What Tp0751 favors in a helical minibinder

A tyrosine in a loop near the C-terminal end of the target, Tp0751 from Treponema pallidum, was the landmark of this site. The starting design, a 78-residue minibinder, laid two helices against that loop and the neighboring strands.

Target sequence: GSMASHGNAPPAPVGGAAQTHTQPPVQTAMRIALWNRATHGEQGALQHLLAGLWIQTEISPNSGDIHPLLFFDREHAEITFSRASVQEIFLVDSAHTHRKTVSFLTRNTAISSIRRRLEVTFESHAVIHVRAVEDVARLKIGSTSMWDGQYTRYHAGPASAPSPAAA

Starting design: MSSSSSESRIRDPILSKFFKNAFRYLERRFPELAYRSSRYSDDSEDSREISKEFSRLNRRYRVLSRMYRYFREEQALQ

Predicted complex (target, then binder):
Amino acid sequence: GSMASHGNAPPAPVGGAAQTHTQPPVQTAMRIALWNRATHGEQGALQHLLAGLWIQTEISPNSGDIHPLLFFDREHAEITFSRASVQEIFLVDSAHTHRKTVSFLTRNTAISSIRRRLEVTFESHAVIHVRAVEDVARLKIGSTSMWDGQYTRYHAGPASAPSPAAA
Amino acid sequence: MSSSSSESRIRDPILSKFFKNAFRYLERRFPELAYRSSRYSDDSEDSREISKEFSRLNRRYRVLSRMYRYFREEQALQ
Repeated sequence: GSMASHGNAPPAPVGGAAQTHTQPPVQTAMRIALWNRATHGEQGALQHLLAGLWIQTEISPNSGDIHPLLFFDREHAEITFSRASVQEIFLVDSAHTHRKTVSFLTRNTAISSIRRRLEVTFESHAVIHVRAVEDVARLKIGSTSMWDGQYTRYHAGPASAPSPAAA
Repeated sequence: MSSSSSESRIRDPILSKFFKNAFRYLERRFPELAYRSSRYSDDSEDSREISKEFSRLNRRYRVLSRMYRYFREEQALQ
């Protein structure tokens, strides 16, 4: 390897290359790659990143040990909102992606004619903000705030994997 | 502070409790509906309403099972 363009002593104040200091698991690396494809406009990439289980980031004092969960089931075009023993299952009629936001038009499967438009905005591949933009029938005044908020992607796997120090 | 691993471990007990409670609820509700269904004739309005509720519980059970499978499969990919 010849070093033709030699700037071997750059006074570059390099802030250190990505000093996260955590080695991302394979699953996380695959998600970051998908995130990069999404930021370059690949259709469906954000919805692919959404697939799976998400847990609300903050423990509400009102919920005690109850955490709201979101489950995006792309195969069945369903979005499930869960807390304690309550589940609300919505069928996805359409999805539209604009920048880092996926907007869903949905219908409740159990209660007649409840319709919900959901806006899901990615802050990163693992952190989203959820907001009901429009709720046609049964949203009590301001009550979408129950599900609104920040959610973090469930990833119990590689972060809890045994250390590779099995040597 | 690097607490990624700590956050994952904390959330596993929360999710395990969620699934345990959710399945326990359905475990109770299905037998109750089965009893009520067996008491009414097929041509009654009560039978029709019980059938609708049975469909809702079935959908909830299938969704919950998919969520749980996802949760267990993520753990197994360790």

That tyrosine was target Y154, and the strands offered both hydrophobic side chains (L53, L69, F71, I89) and an acidic pair (D73, E78). All structures and changes in binding described here were computed, not measured. Each step made substitutions in the parent sequence, meaning the best binder up to that point. Both chains have an F71, so watch which is meant.

Step 1. R60Q replaced a helix 2 arginine that hydrogen-bonded to the backbone of target S85. Predicted binding was essentially unchanged, and the parent sequence stayed. The glutamine bonded to the backbone of target Q87 in a shifted pose, so one polar contact apparently stood in for another.

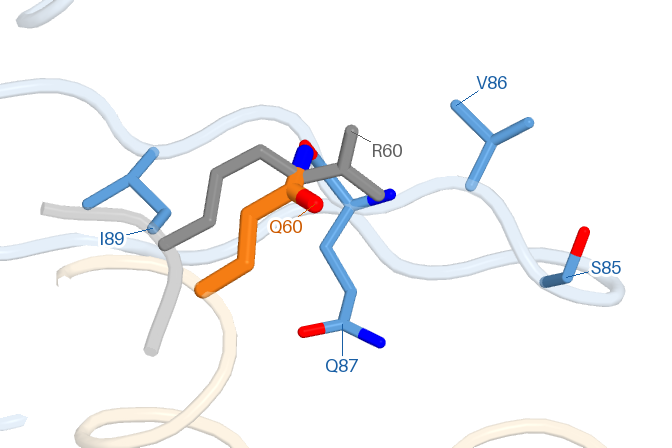
R60Q near target S85 and Q87, with the old side chain gray, the new one orange and target residues blue. Each close-up shows one of several predicted models, with close polar atoms joined by dashes; the text follows the consensus of the predictions, so the two can differ.

Step 2. L15F+F71Y+L77I changed a leucine lying against target L53, L69 and Y154, a phenylalanine on Y154, and a leucine grazing Q27. The variant was a poorer predicted binder and was dropped. Binder F15 added target I55, but Y71 left Y154, I77 had no lasting partner, and binder Y70 lost target L53. The larger side chains may have unsettled the packing around Y154.

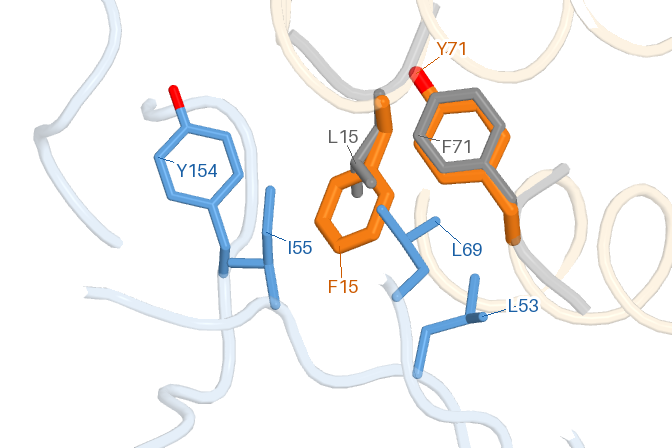
L15F+F71Y with target L53, I55, L69 and Y154, the old binder overlaid on the new pose.

Step 3. S5M+V63H+R66T altered a serine with no stable contact, a valine on target T80 and I89, and an arginine that lay against target F71 and H76 while salt-bridging D73 and E78. Together they were predicted to impair binding severely. The complex could not be modelled reliably. Losing the salt bridges and putting a polar ring in the valine's place were both plausible causes.

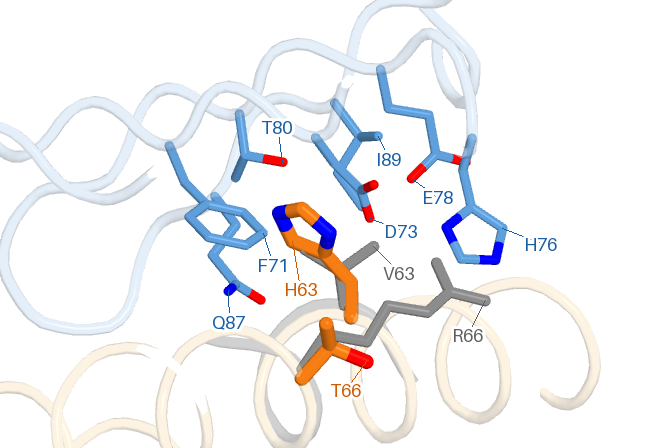
V63H+R66T overlaid on the earlier pose, near target D73, E78, T80 and I89.

Step 4. M67W+F71W+Q75W put tryptophans in place of a methionine on target F71, a phenylalanine on target Y154, and a glutamine just brushing Y154. This was a far poorer predicted binder, with no trustworthy placement on the target. So much bulk along helix 2 probably did not fit, although no single tryptophan could be blamed.

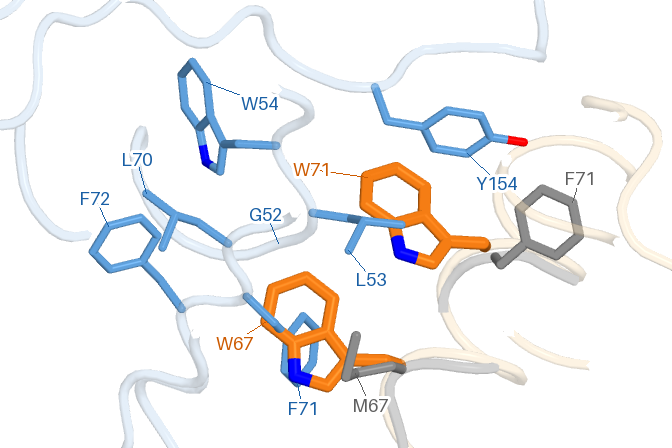
M67W+F71W overlaid on the earlier pose, near target L53, F71 and Y154.

Step 5. I14L+R59E+E74M changed an isoleucine on target H67, an arginine that paired with target E78 and rested on I89 and T109, and a glutamate on Y154. The set was predicted to impair binding greatly, and no dependable structure emerged. Charge reversal was the natural suspect, since binder E59 would face the like-charged target E78, but it was not tested alone.

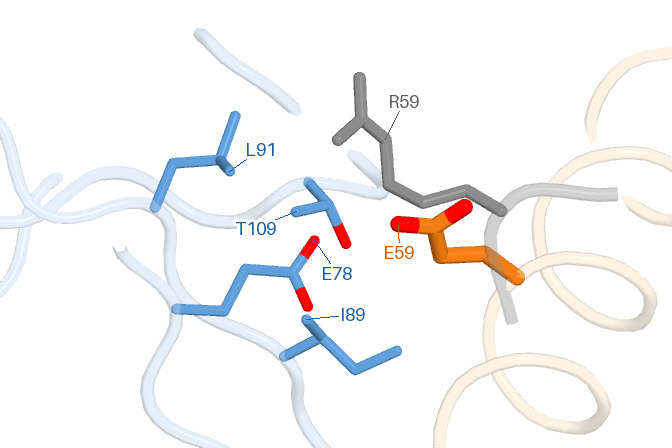
R59E with target E78, I89 and T109.

Step 6. R60V+F71N+E74R replaced the arginine bonded to the target S85 backbone, along with the phenylalanine and glutamate on target Y154. A much poorer predicted binder resulted, its position on the target uncertain. Valine has no side-chain hydrogen bond to offer and asparagine has little surface for covering a ring, so several losses may have added up.

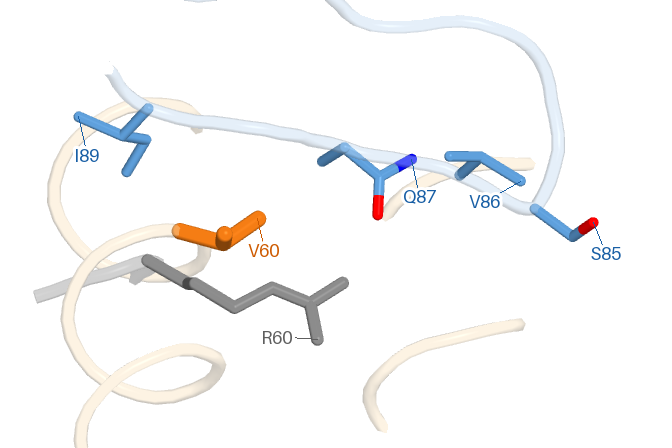
R60V beside target S85, V86, Q87 and I89.

Step 7. V63L+M67L exchanged the valine on target T80 and I89 and the methionine on target F71 for leucines. The pair was predicted to impair binding sharply, leaving no credible bound arrangement. Both positions stayed hydrophobic, which suggested that shape mattered at one or both: leucine reaches further than valine and is less pliable than methionine.

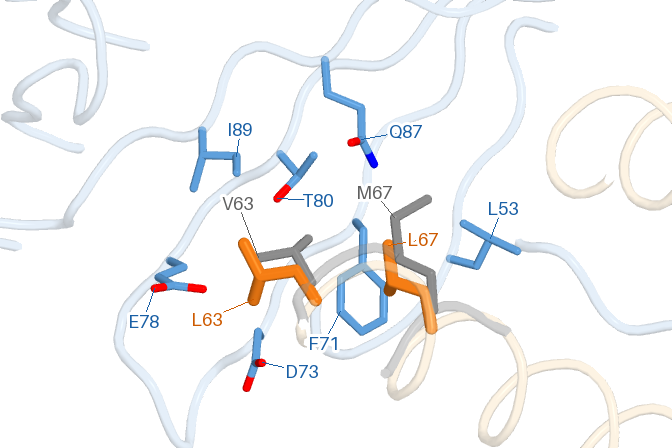
V63L+M67L overlaid on the earlier pose, near target F71, T80 and I89.

Step 8. S8M+L77S changed residues that only skimmed target H155 and Q27, respectively. The variant was neither a better nor a poorer predicted binder and was not kept. Binder M8 settled against target Y154 and H155, while S77 made no regular contact. Extra packing at this edge seemed to be worth little, unless the other substitution offset it.

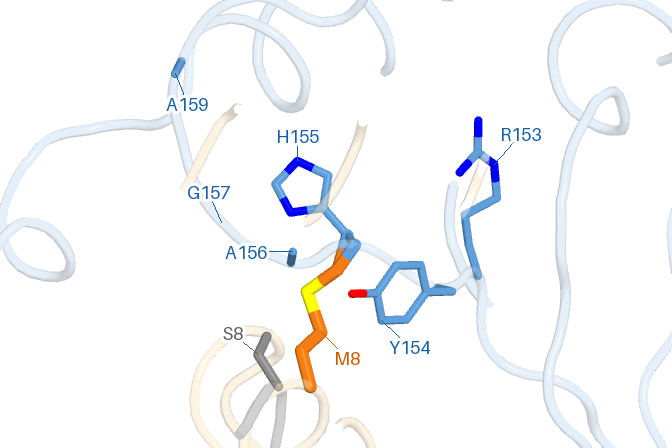
S8M beside target Y154, H155 and A156.

Step 9. M67R replaced the methionine resting on target F71, and was predicted to impair binding. The arginine kept that contact and formed salt bridges to target D73 and E78, but the binder moved. Despite some new helix 1 contacts, binder L15 lost target L69 and Y154, and binder R59 lost its bridge to E78. The new charge probably competed for acids that already had partners, at the expense of hydrophobic packing.

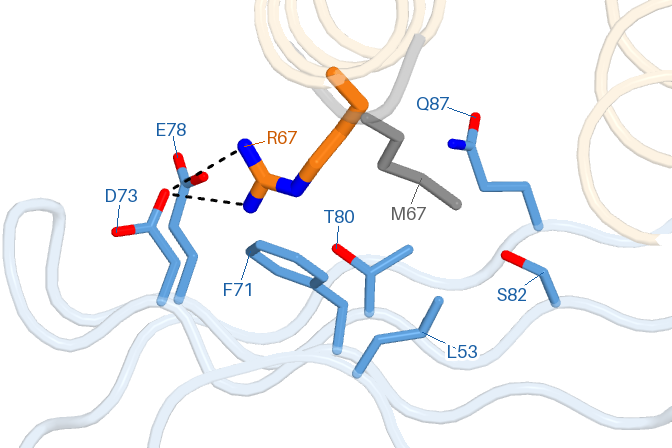
M67R with target F71, D73 and E78.

Step 10. S8F+S51A changed one serine in faint contact with target H155 and another with no consistent partner. This made a poorer predicted binder, so the starting design remained the parent sequence. Neither new side chain engaged the target, and binder Y25 lost target S85 as the pose moved. The contacts gave no clear explanation beyond that.

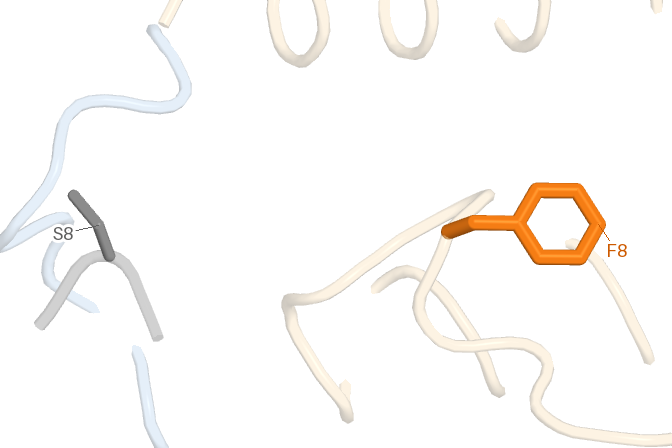
S8F with the old binder overlaid on the new pose and no target residue near enough to draw.

Step 11. R59H+E74V replaced the arginine on target E78, I89 and T109 and the glutamate on target Y154. The result was a better predicted binder and became the parent sequence. Binder H59 swapped the E78 salt bridge for a hydrogen bond and kept its packing, while V74 covered target Y154, H155 and A156. A compact nonpolar residue may have suited that loop better than an acid, though either substitution could have supplied the gain.

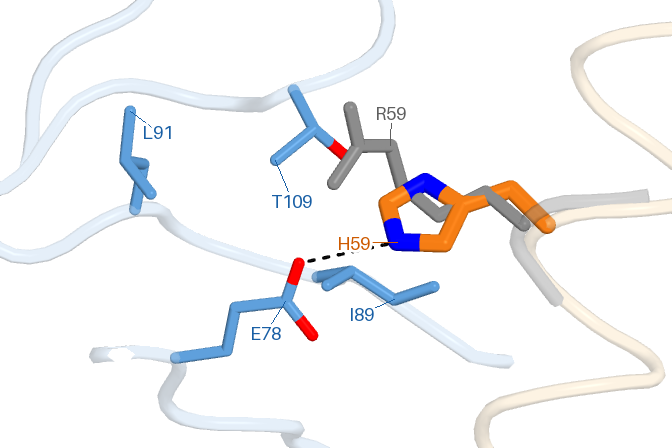
R59H with target E78, I89 and T109.

Step 12. R9Y+K17N+R60N altered an arginine grazing target G157 and P158, a lysine that by now had no stable contact, and the arginine bonded to the target S85 backbone. These were predicted to impair binding heavily, and the binder could not be placed with confidence. Asparagine may have been too short at position 60, where glutamine had been tolerated, but the helix 1 changes could also have been responsible.

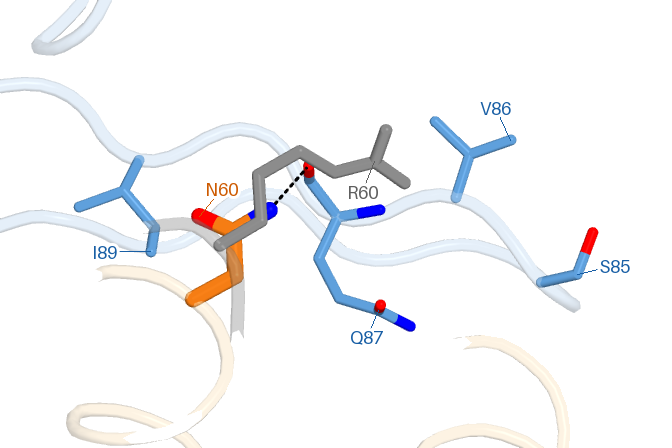
R60N beside target S85, V86, Q87 and I89.

Step 13. S2L+L15W changed a loop serine outside the interface and the leucine then touching target I55, L69 and Y154. The variant was a far poorer predicted binder. Binder L2 stayed unengaged and W15 added target L53, but binder R11 came off target I55 and binder I14 off H67. The large indole likely displaced the neighboring part of helix 1.

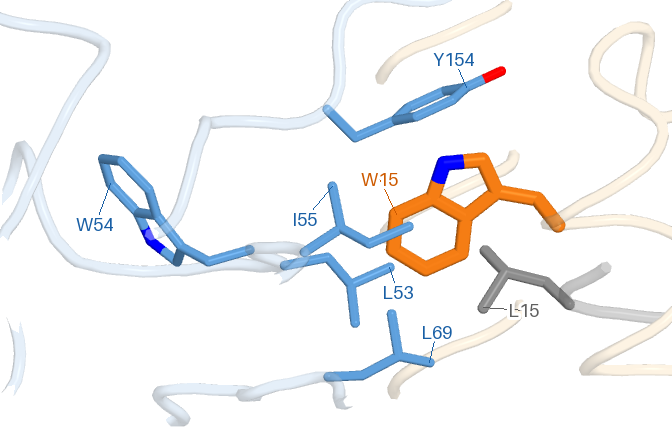
L15W among target L53, I55, L69 and Y154.

Step 14. R66Y replaced the arginine that salt-bridged target D73 and E78 and leaned on H76. On its own it was predicted to impair binding drastically, and no reliable complex was obtained. A neutral ring cannot balance the acidic pair, so the positive charge and reach of binder R66 were probably central to this interface.

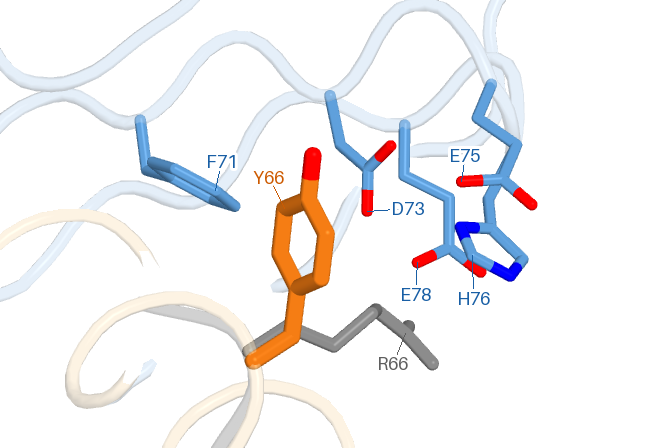
R66Y overlaid on the earlier pose, near target D73, H76 and E78.

Step 15. R11H changed a helix 1 arginine lying against target I55. It was predicted to improve binding and was carried forward. The histidine touched the same residue in an adjusted pose, so the contacts did not account for the gain. A compact, mostly neutral ring may simply have been a better neighbor for isoleucine.

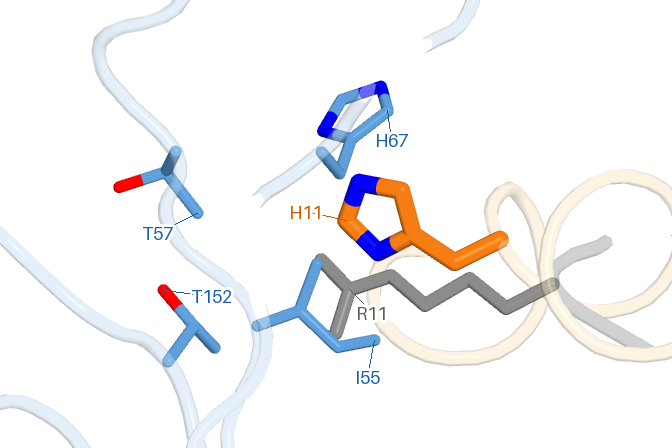
R11H near target I55, T57 and H67.

Step 16. L15Y+F71I replaced the leucine nestled among target L53, I55, L69 and Y154 and the phenylalanine on Y154. This gave a much poorer predicted binder. Binder I71 reached target L53, and F18 and R60 found new contacts, but Y15 lost target L53 and L69. Binder H11, D12 and I14 also let go of target I55, Y154 and H67, respectively. An aromatic ring at position 15 again seemed to fit badly, although F71I may have contributed.

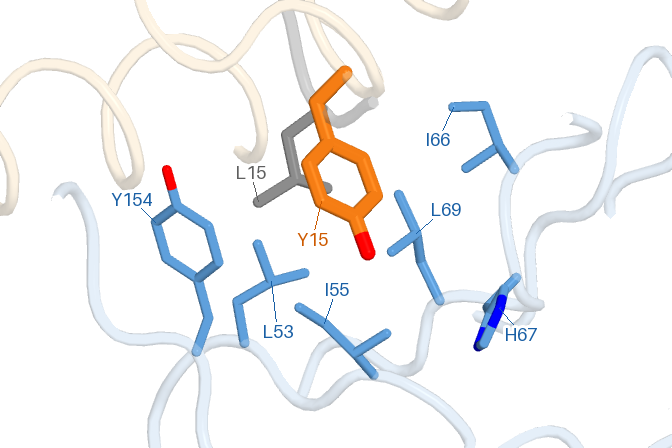
L15Y with target L53, I55, L69 and Y154.

Step 17. I14F+A22M+K52R changed the isoleucine on target H67, plus an alanine and a lysine without persistent contacts. The combination was predicted to improve binding and became the parent sequence. Binder F14 stayed on H67, M22 reached target S85, and R52 remained free. Binder R60 moved from S85 to hydrogen-bond and pack with target Q87. Ring-to-ring contact, the added methionine and the repositioned arginine could each have helped.

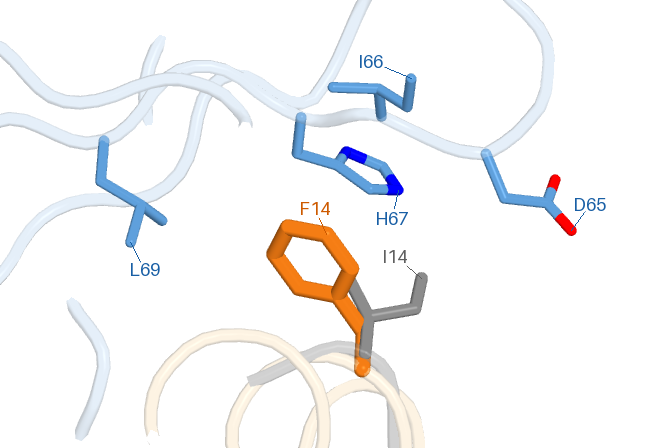
I14F near target D65, I66, H67 and L69.

Step 18. F71D replaced the binder phenylalanine on target Y154. The variant was a far poorer predicted binder and was discarded. The aspartate still touched Y154, but binder V74 lost its packing there, Y70 traded its bond to the Y154 backbone for one to target R153, and L15 lost target I55, which binder F14 picked up. A small charged group apparently could not hold this cluster together.

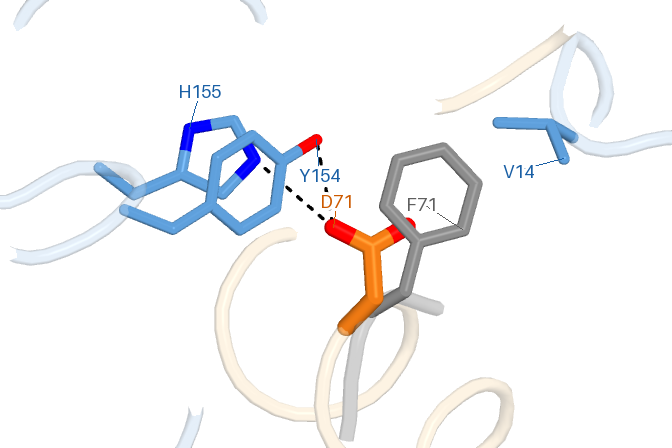
F71D with target V14, Y154 and H155, the old binder overlaid on the new pose.

The best design came from step 17 and carried R11H+I14F+A22M+K52R+R59H+E74V. It was a far better predicted binder than the start, with a confidently modelled interface.

Final design: MSSSSSESRIHDPFLSKFFKNMFRYLERRFPELAYRSSRYSDDSEDSREISREFSRLNHRYRVLSRMYRYFREVQALQ

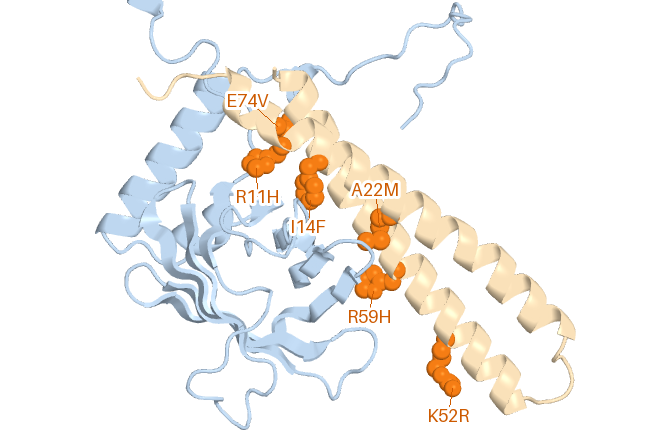
The whole final complex, with the target pale blue, the binder pale orange and side chains that differ from the start as orange spheres.

Around target Y154 and the nearby hydrophobic strands, the predictions favored closely fitted nonpolar side chains: leucine at binder position 15, phenylalanine at 71 and valine at 74. Binder D12 and Y70 hydrogen-bonded to Y154 and F18 covered target L69, but these were never varied. Every variant with an aromatic residue at 15 or a replacement at 71 was a poorer predicted binder, though only F71D was tested alone. Elsewhere on helix 1, histidine at 11 was preferred against target I55, and F14 on H67 and M22 on S85 were favored as part of one set.

At target D73 and E78, the predictions favored arginine at binder position 66 and a hydrogen-bond donor at 59, where histidine arrived together with V74. Beside them, they favored keeping V63 on target T80 and I89, M67 on target F71, and a long polar residue at 60 near Q87. The changes to avoid were removing the charge at 66, adding a competing charge at 67, placing an acid at 71 or probably at 59, and crowding or reshaping the hydrophobic center. New contacts at a substituted position were no guarantee of better predicted binding when neighboring residues lost theirs.